# Mutating a nanobody against a Caldithrix response regulator

The target is a response regulator from Caldithrix sp., possibly a single domain of it: MSTHKVLIVEDDDAFLPLIKLALRDFDFDIDVANGGNSALGKISENEYELVISDYRLPEVHGLDILKAAKQRNQECKAVLITAANADMLNTELENINLLGFIQKPLSPMELRRLVSIAF

The starting nanobody, numbered sequentially along its chain: EVQLVESGGGLVQAGGSLRLSCAASGFTFSINNLYWYRQAPGKEREWVAAIDSDDFIMYADSVKGRFTISRDNSKNTVYLQMNSLKPEDTAVYYCNVGLLVPRLFYQNYWGQGTQVTVSS

Computed backbone of the complex, before any changes:
């Protein structure tokens, strides 16, 4: 039995119910981290196939979390969630398997669409 | 050039109904997902309903069973039928599309909104 392990990283719980709604039909084992340090702790103990993270977190940048997850699992894929417009994406993304950026406020259907491409 | 124009808002008594419309232009309507959001005074904008290009539909739990989203590709229009309205449904309702721009970014585009006020 192949269950895909997923990490959700967000700092304010505002979008967690919407993310779970988007993922409800997938065979996922979901861990939740409420901040960057908590996320890094979970990554040190687990391999994840998908990370869904805020782009900016108070403790750790979302990209650093994704790089850590990919170092643990080379095939780990990512979705980044941001309040920013696209013109703020002047960031090197070479070392992550990005499915996409979703601009806040989150639509469960857009997240579901991105995840379905890979799973 | 993306334009979304909502209409159909107004004042209604609790238990009543309203139908919102959103006329869209400046993008290929038939292949994109369409959304309704709302924003109550002092609250953040929240997702209400979605419909994809194949008529797959999702609703927020707070409106499921009371609201119905639909689309008419021939008129480039998305609708929200709102029944059994409650005072907590009072908000500005926004039509939304997320369009892919470079770097795998799904960026939101919004109408100006239409006010719905539900009195008790």
């Amino acid at each position: 039995m192949s269950t895909h392990k997923v990490l959700i990283v967000e700092d304010d719980d505002a979008f967690l119910p919407l993310i779970k709604l988007a993922l409800r039909d997938f065979d996922f084992d979901i861990d939740v981290a409420n901040g960057g340090n908590s996320a890094l702790g979970k990554i040190s103990e687990n391999e994840y196939e998908l990370v869904i993270s805020d782009y900016r977190l108070p403790e750790v940048h979302g990209l650093d979390i994704l790089k850590a997850a990919k170092q643990r699992n080379q095939e780990c894929k990512a979705v980044l969630i941001t309040a920013a417009n696209a013109d703020m994406l002047n960031t090197e993304l070479e070392n992550i398997n990005l499915l996409g950026f979703i601009q806040k406020p989150l639509s469960p259907m857009e997240l579901r669409r991105l995840v379905s491409i890979a799973f | 050039e993306v334009q979304l124009v909502e209409s159909g808002g107004g004042l209604v008594q609790a238990g009543g109904s309203l139908r919102l419309s959103c006329a869209a232009s400046g993008f290929t309507f038939s292949i994109n997902n369409l959304y309704w959001y709302r924003q109550a005074p002092g609250k953040e904008r929240e997702w209400v309903a979605a419909i994809d290009s194949d008529d797959f539909i999702m609703y927020a739990d707070s409106v499921k069973g009371r609201f119905t989203i639909s689309r008419d590709n021939s008129k480039n229009t998305v609708y929200l039928q709102m029944n059994s309205l409650k005072p907590e449904d009072t908000a500005v309702y926004y039509c939304n599309v997320g369009l892919l721009v470079p770097r795998l970014f799904y960026q939101n585009y919004w109408g100006q909104g239409t006010q719905v006020t539900v009195s008790s």

Every structure here is computed, and every gain, loss or tie is a prediction rather than a measurement.

## Trial 1: Ile57 to Leu and Tyr106 to Trp

The starting design is the first template. Its Ile57, in CDR2, only grazes the target's Met109. Its Tyr106, in CDR3, pairs backbone to backbone with the target's Phe101 and Gln103 and rests against Glu110 and Leu114.

Swap in Leu and Trp, and predicted binding stays about level, so neither is kept. Leu57 remains peripheral, while Trp106 keeps the pairing and the Leu114 contact but loses Glu110. These conservative replacements probably preserve what matters.

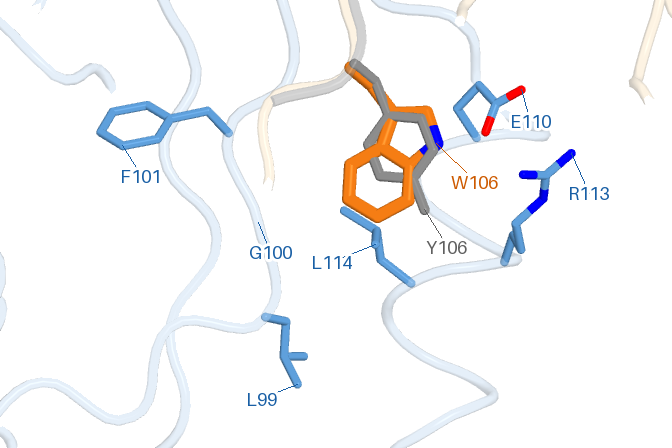
Tyr106 to Trp, with the old side chain in gray, the new one in orange and target residues, including Phe101, Glu110 and Leu114, in blue. The close-ups each come from a single predicted structure, whose polar contacts are dashed; the discussion ignores those that don't recur across predictions.

## Trial 2: Tyr35 to Lys and Pro102 to Arg

The binder's Tyr35, in CDR1, lies against the target's Ser107 and Glu110 and hydrogen-bonds to the latter. Pro102, in CDR3, has no lasting contact.

Taken together, the mutations appear to favor binding strongly in the model, and both enter the template. Lys35 touches the same residues and forms a salt bridge with Glu110. Arg102 sits against the target's Ala86 and hydrogen-bonds to its backbone. Elsewhere, the binder's Trp47 reaches the target's Ser107, and its Arg103 loses a backbone partner, the target's Leu89. The charge pair and the added loop anchor could each help, but their shares cannot be separated.

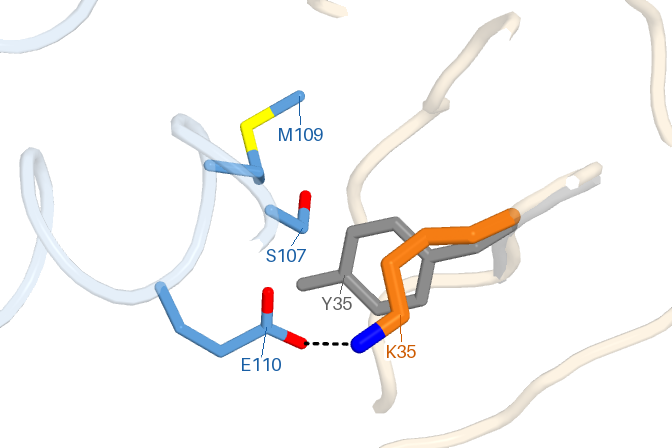
Tyr35 to Lys beside the target's Ser107, Met109 and Glu110.

## Trial 3: Asn33 to Ser

The binder's Asn33, in CDR1, leans on the target's Met109.

With serine here, predicted binding moves upward, and the mutation is carried forward. Ser33 trades that contact for a hydrogen bond to the target's Arg113, which also bonds to the backbone of the binder's Ile31. The smaller side chain may let the arginine approach the loop.

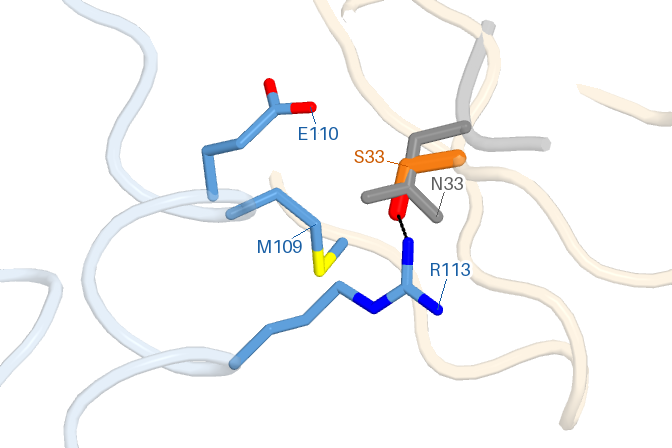
Asn33 to Ser with the target's Met109, Glu110 and Arg113.

## Trial 4: Gly98 to Ala

The binder's Gly98, at the base of CDR3, just brushes the target's Glu110.

Gly98 to Ala is a predicted gain for binding and joins the template. Ala98 now fits against Glu110, although the binder's Ile31 loses its bond to the target's Arg113. The added methyl group probably fills a small gap, and alanine may also restrain the loop more than glycine does.

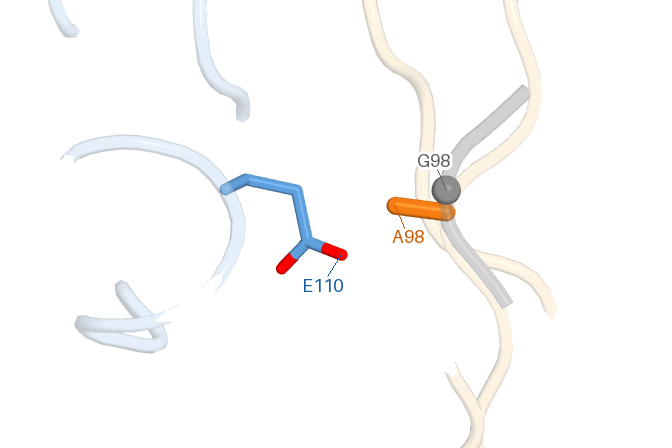
Gly98 to Ala next to the target's Glu110.

## Trial 5: Leu104 to Ile

The binder's Leu104, in CDR3, touches the target's Leu98 and Leu99 and pairs with the backbone of Phe101.

Swap in isoleucine and the nanobody ends up a stronger binder in the prediction, so Ile104 is kept. It retains the pairing and now contacts the target's Leu93, Leu98 and Phe101. The binder's Arg102 gains a hydrogen bond to the target's Leu89 backbone, and its Tyr106 settles against the target's Ile102 and Glu110. These scattered changes suggest that the whole loop sits better, perhaps because leucine's shape fits awkwardly here.

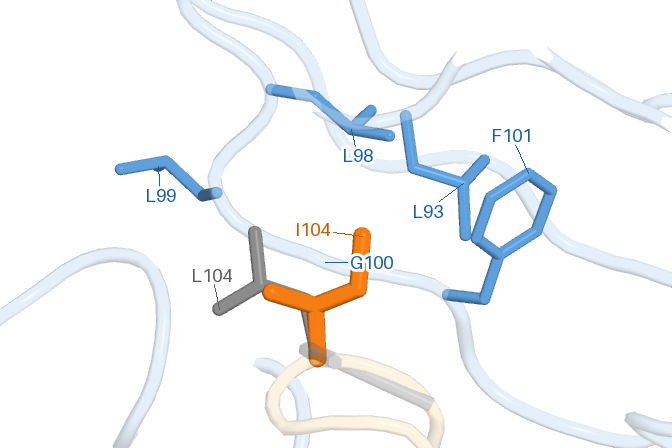
Leu104 to Ile among the target's Leu93, Leu98, Leu99 and Phe101.

## Trial 6: Asn108 to Asp

The binder's Asn108, in CDR3, hydrogen-bonds through its backbone to the target's Gln103, and also bonds to the backbones of Gln103 and Lys104.

Taken on its own, aspartate appears to disfavor modelled binding strongly, and the template is unchanged. Of those bonds, only the one from its own backbone survives. The binder's Gln107 gains hydrogen bonds, but its Tyr106 unpairs from the target's Phe101 and its Asp52 loses a salt bridge to the target's Arg113. Asparagine's amide can donate hydrogen bonds to backbone carbonyls and a carboxylate cannot, which likely explains the loss.

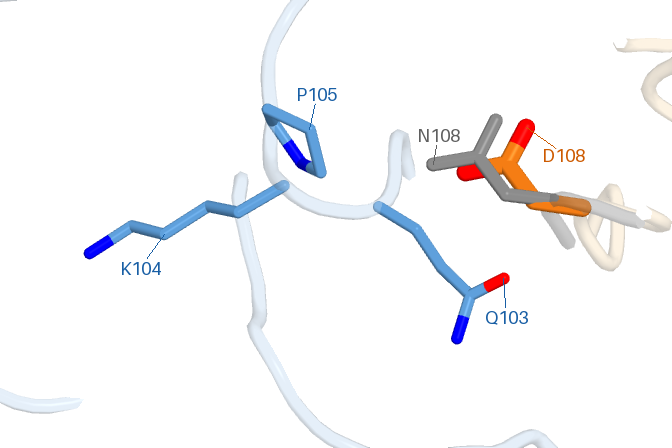
Asn108 to Asp alongside the target's Gln103, Lys104 and Pro105.

## Trial 7: Tyr106 to Val

Besides its backbone pairing, the template's Tyr106 now covers the target's Ile102, Glu110 and Leu114.

With valine, the predicted direction for binding is downward, so tyrosine stays. Val106 keeps the pairing but loses all three side-chain contacts, and the binder's Ile104 slips off the target's Phe101. Since tryptophan was tolerated in trial 1, the position seems to need a large side chain that can span the gap.

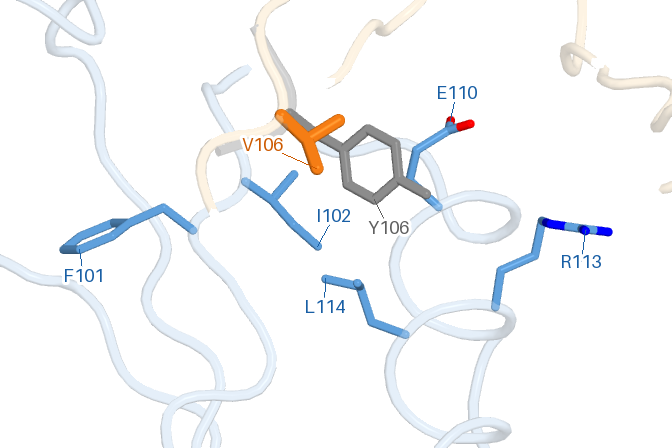
Tyr106 to Val facing the target's Ile102, Glu110 and Leu114.

## Trial 8: Asn108 to Trp

The template's Asn108 holds the backbone of the target's Gln103 and Lys104.

Asn108 to Trp is a large predicted loss for binding and is discarded. Trp108 lies across the target's Gln103, Lys104 and Pro105 and makes a hydrogen bond to Gln103, but the bonds to the target's backbone disappear. The binder's Arg102 also lets go of the target's Ala86 and Leu89 backbones. Extra surface apparently cannot replace a well-placed amide.

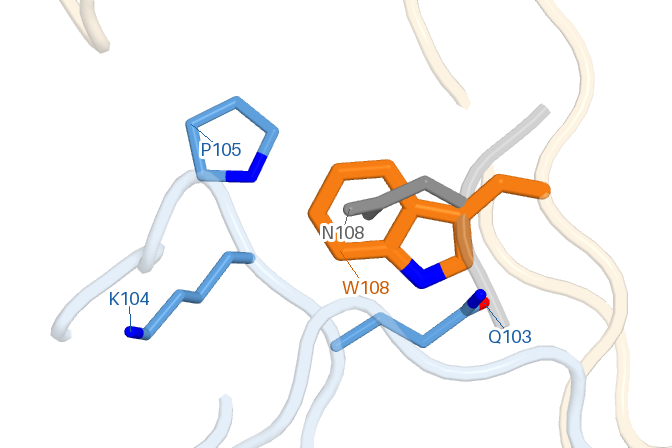
Asn108 to Trp near the target's Gln103, Lys104 and Pro105.

## Trial 9: Ile104 to Asn

The binder's Ile104 nestles among the target's Leu93, Leu98 and Phe101.

Swap in asparagine and the design is predicted to bind much like the template, which keeps Ile104. Asn104 gives up those hydrophobic contacts and touches the target's Gly100, while still pairing with the Phe101 backbone. Hydrophobic contact is therefore unlikely to account for isoleucine's advantage over leucine. All three residues keep the pairing, and the contacts leave their order unexplained.

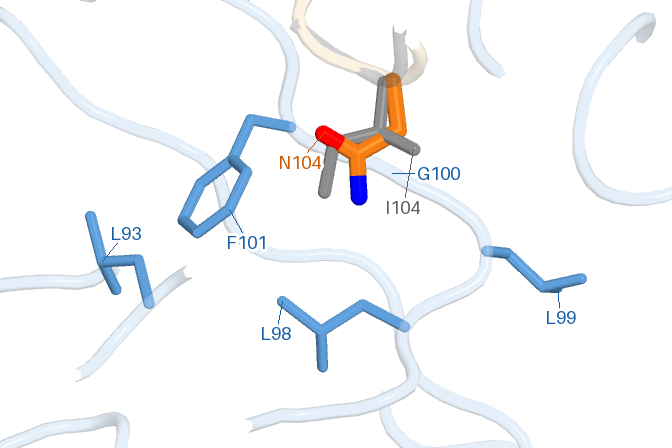
Ile104 to Asn with the target's Leu93, Leu98, Gly100 and Phe101.

## Trial 10: Ser53 to Tyr

The binder's Ser53, in CDR2, makes only glancing contact with the target's Arg113.

Taken on its own, tyrosine appears binding-neutral in the model and is not adopted. It scarcely reaches Arg113 either, and a few contacts elsewhere come and go. The position probably lies too near the rim for added bulk to help.

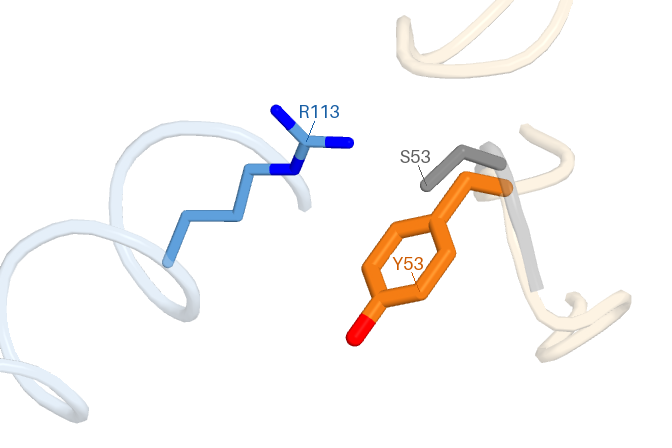
Ser53 to Tyr near the target's Arg113.

## Trial 11: Asn108 to Lys

Asn108 remains the template's link to the backbone of the target's Gln103 and Lys104.

With lysine, predicted binding heads sharply downward, and asparagine stays. The variant yields no reliable bound structure, so its contacts are unknown. With acidic, aromatic and basic replacements all faring badly, the site seems to require asparagine's compact, neutral amide.

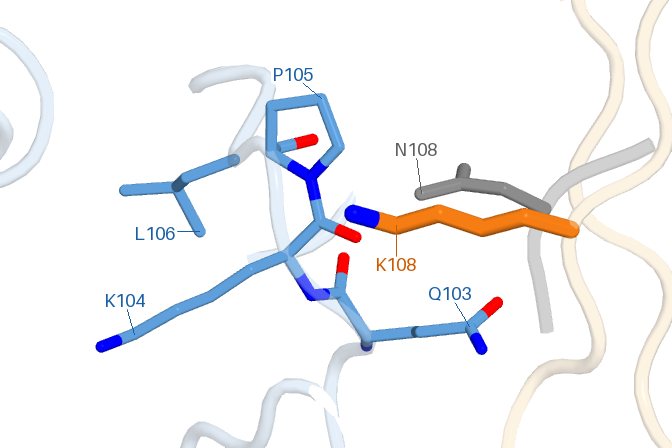
Asn108 to Lys, overlaid on the template's pose, with the target's Gln103, Lys104 and Pro105.

## Trial 12: Phe56 to Tyr

The binder's Phe56, in CDR2, rests on the target's Met109 and Arg112.

Phe56 to Tyr is predicted to be binding-neutral, so the template stands. Tyr56 keeps both contacts and adds a hydrogen bond to the target's Asp25. That bond may do little more than replace bonds to water.

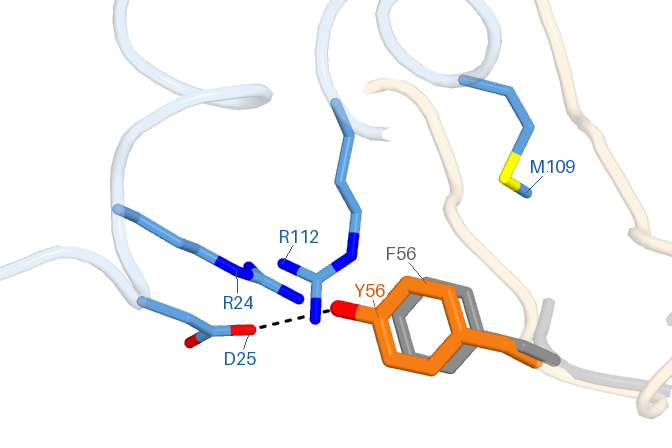
Phe56 to Tyr beside the target's Asp25, Met109 and Arg112.

## Trial 13: Lys35 to Arg

The binder's Lys35 lies against the target's Ser107 and Glu110 and forms a salt bridge with the glutamate.

Swap in arginine and the nanobody ends up a weaker binder in the prediction, so lysine is retained. Arg35 keeps the salt bridge and the Ser107 contact but fits less closely against Glu110, and the binder's Ile104 loses its side-chain contact with the target's Phe101. Shape seems to count alongside charge, with the broad guanidinium group harder to accommodate.

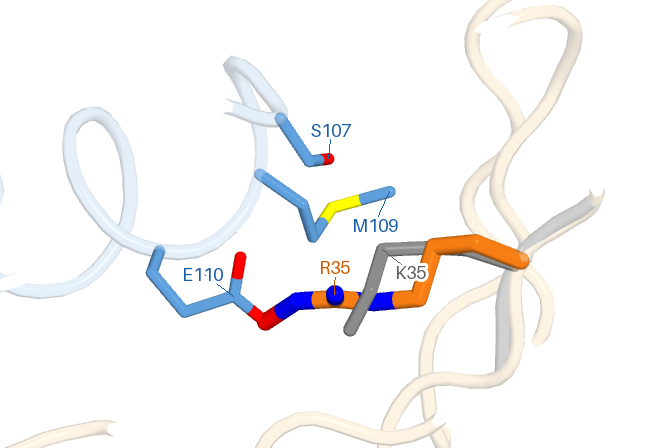
Lys35 to Arg with the target's Ser107, Met109 and Glu110.

## Trial 14: Tyr59 to Ala

The binder's Tyr59, in CDR2, only skims the target's Leu21.

Taken on its own, alanine appears to leave computed binding about unchanged, and it is not kept. Ala59 is just as peripheral, suggesting that the ring contributes little. The salt bridge between the binder's Asp52 and the target's Arg113 disappears at no evident cost.

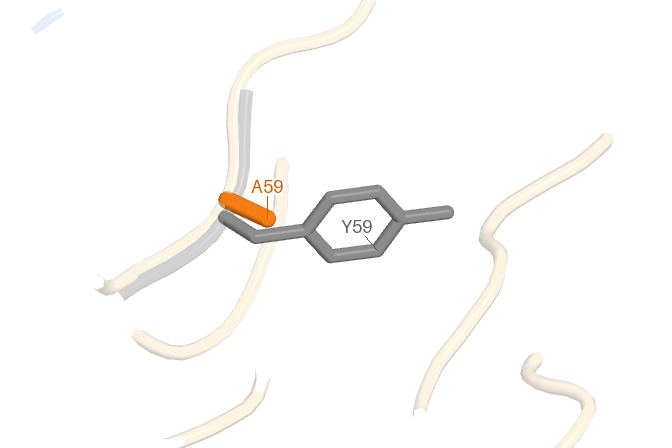
Tyr59 to Ala, with no target residue close enough to draw.

## Trial 15: Asp52 to Thr

The template's Asp52, in CDR2, touches the target's Met109 and forms a salt bridge with Arg113.

With threonine, the predicted direction is steeply downward, and aspartate stays. No dependable pose emerges to show why. Losing the charge pair may contribute, but trial 14 lost it harmlessly, so threonine's branched shape may also disturb the loop or its fit against Met109.

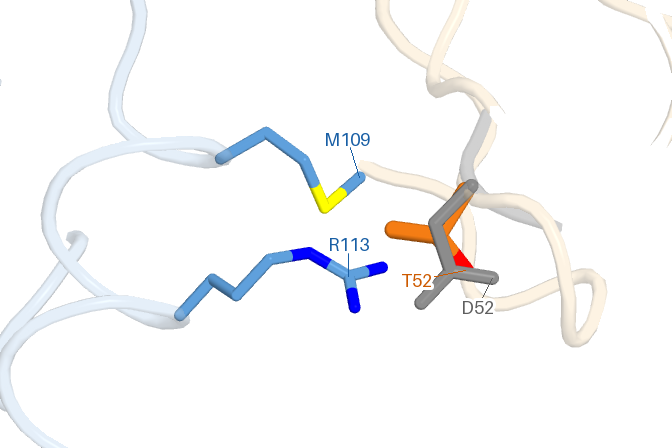
Asp52 to Thr, overlaid on the template's pose, with the target's Met109 and Arg113.

## Trial 16: Tyr59 to Arg

The template's Tyr59 sits at the fringe, just within reach of the target's Leu21.

Tyr59 to Arg is a large predicted loss for binding and is dropped. Arg59 finds no consistent partner. The binder's Tyr106 gains a hydrogen bond to the target's Arg113, while its Asp52 loses that arginine and its Ile104 loses side-chain contact with the target's Phe101. These shifts explain little. Because alanine was tolerated, the trouble probably comes from arginine's charge or length.

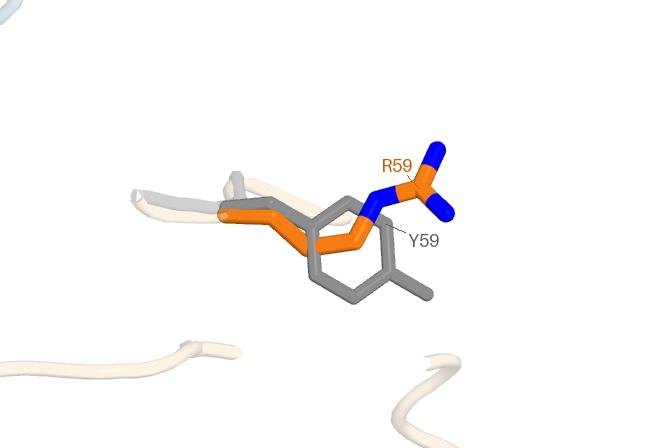
Tyr59 to Arg, with the template overlaid on the new pose and no target residue close enough to draw.

## The final design

The best design is the template from trial 5, which carries Ser33, Lys35, Ala98, Arg102 and Ile104. It is predicted to bind far better than the start, with a confidently modelled interface.

Final sequence: EVQLVESGGGLVQAGGSLRLSCAASGFTFSINSLKWYRQAPGKEREWVAAIDSDDFIMYADSVKGRFTISRDNSKNTVYLQMNSLKPEDTAVYYCNVALLVRRIFYQNYWGQGTQVTVSS

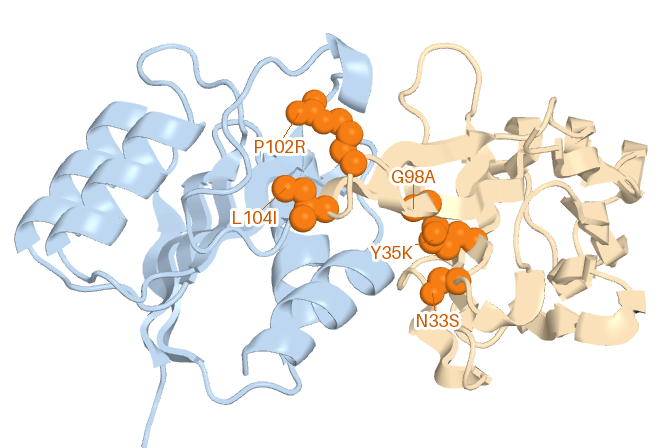
The final complex, with the target in pale blue, the binder in pale orange and side chains that differ from the start as orange spheres.

## What this target wants from a binder

The predictions favor a CDR3 that pairs with the target's strand at Phe101 and Gln103. On the binder, that means Asn108 for backbone hydrogen bonds, a large aromatic at 106, and Ile or Asn over Leu at 104. Arg102, introduced together with Lys35, anchors the loop near the target's Ala86.

Around the target's Glu110, Met109 and Arg113, the favored binder residues are Lys35, small Ala98 and Ser33, Asp52, and Phe or Tyr at 56. The binder's Tyr37, Trp47, Met58, Phe105 and Trp110 supply further hydrophobic contact, though none was varied.

The predictions argue against replacing the binder's Asn108, shrinking Tyr106, or placing Thr at 52 or Arg at 35 or 59. Extra bulk or hydrogen bonds at the rim bring no expected gain.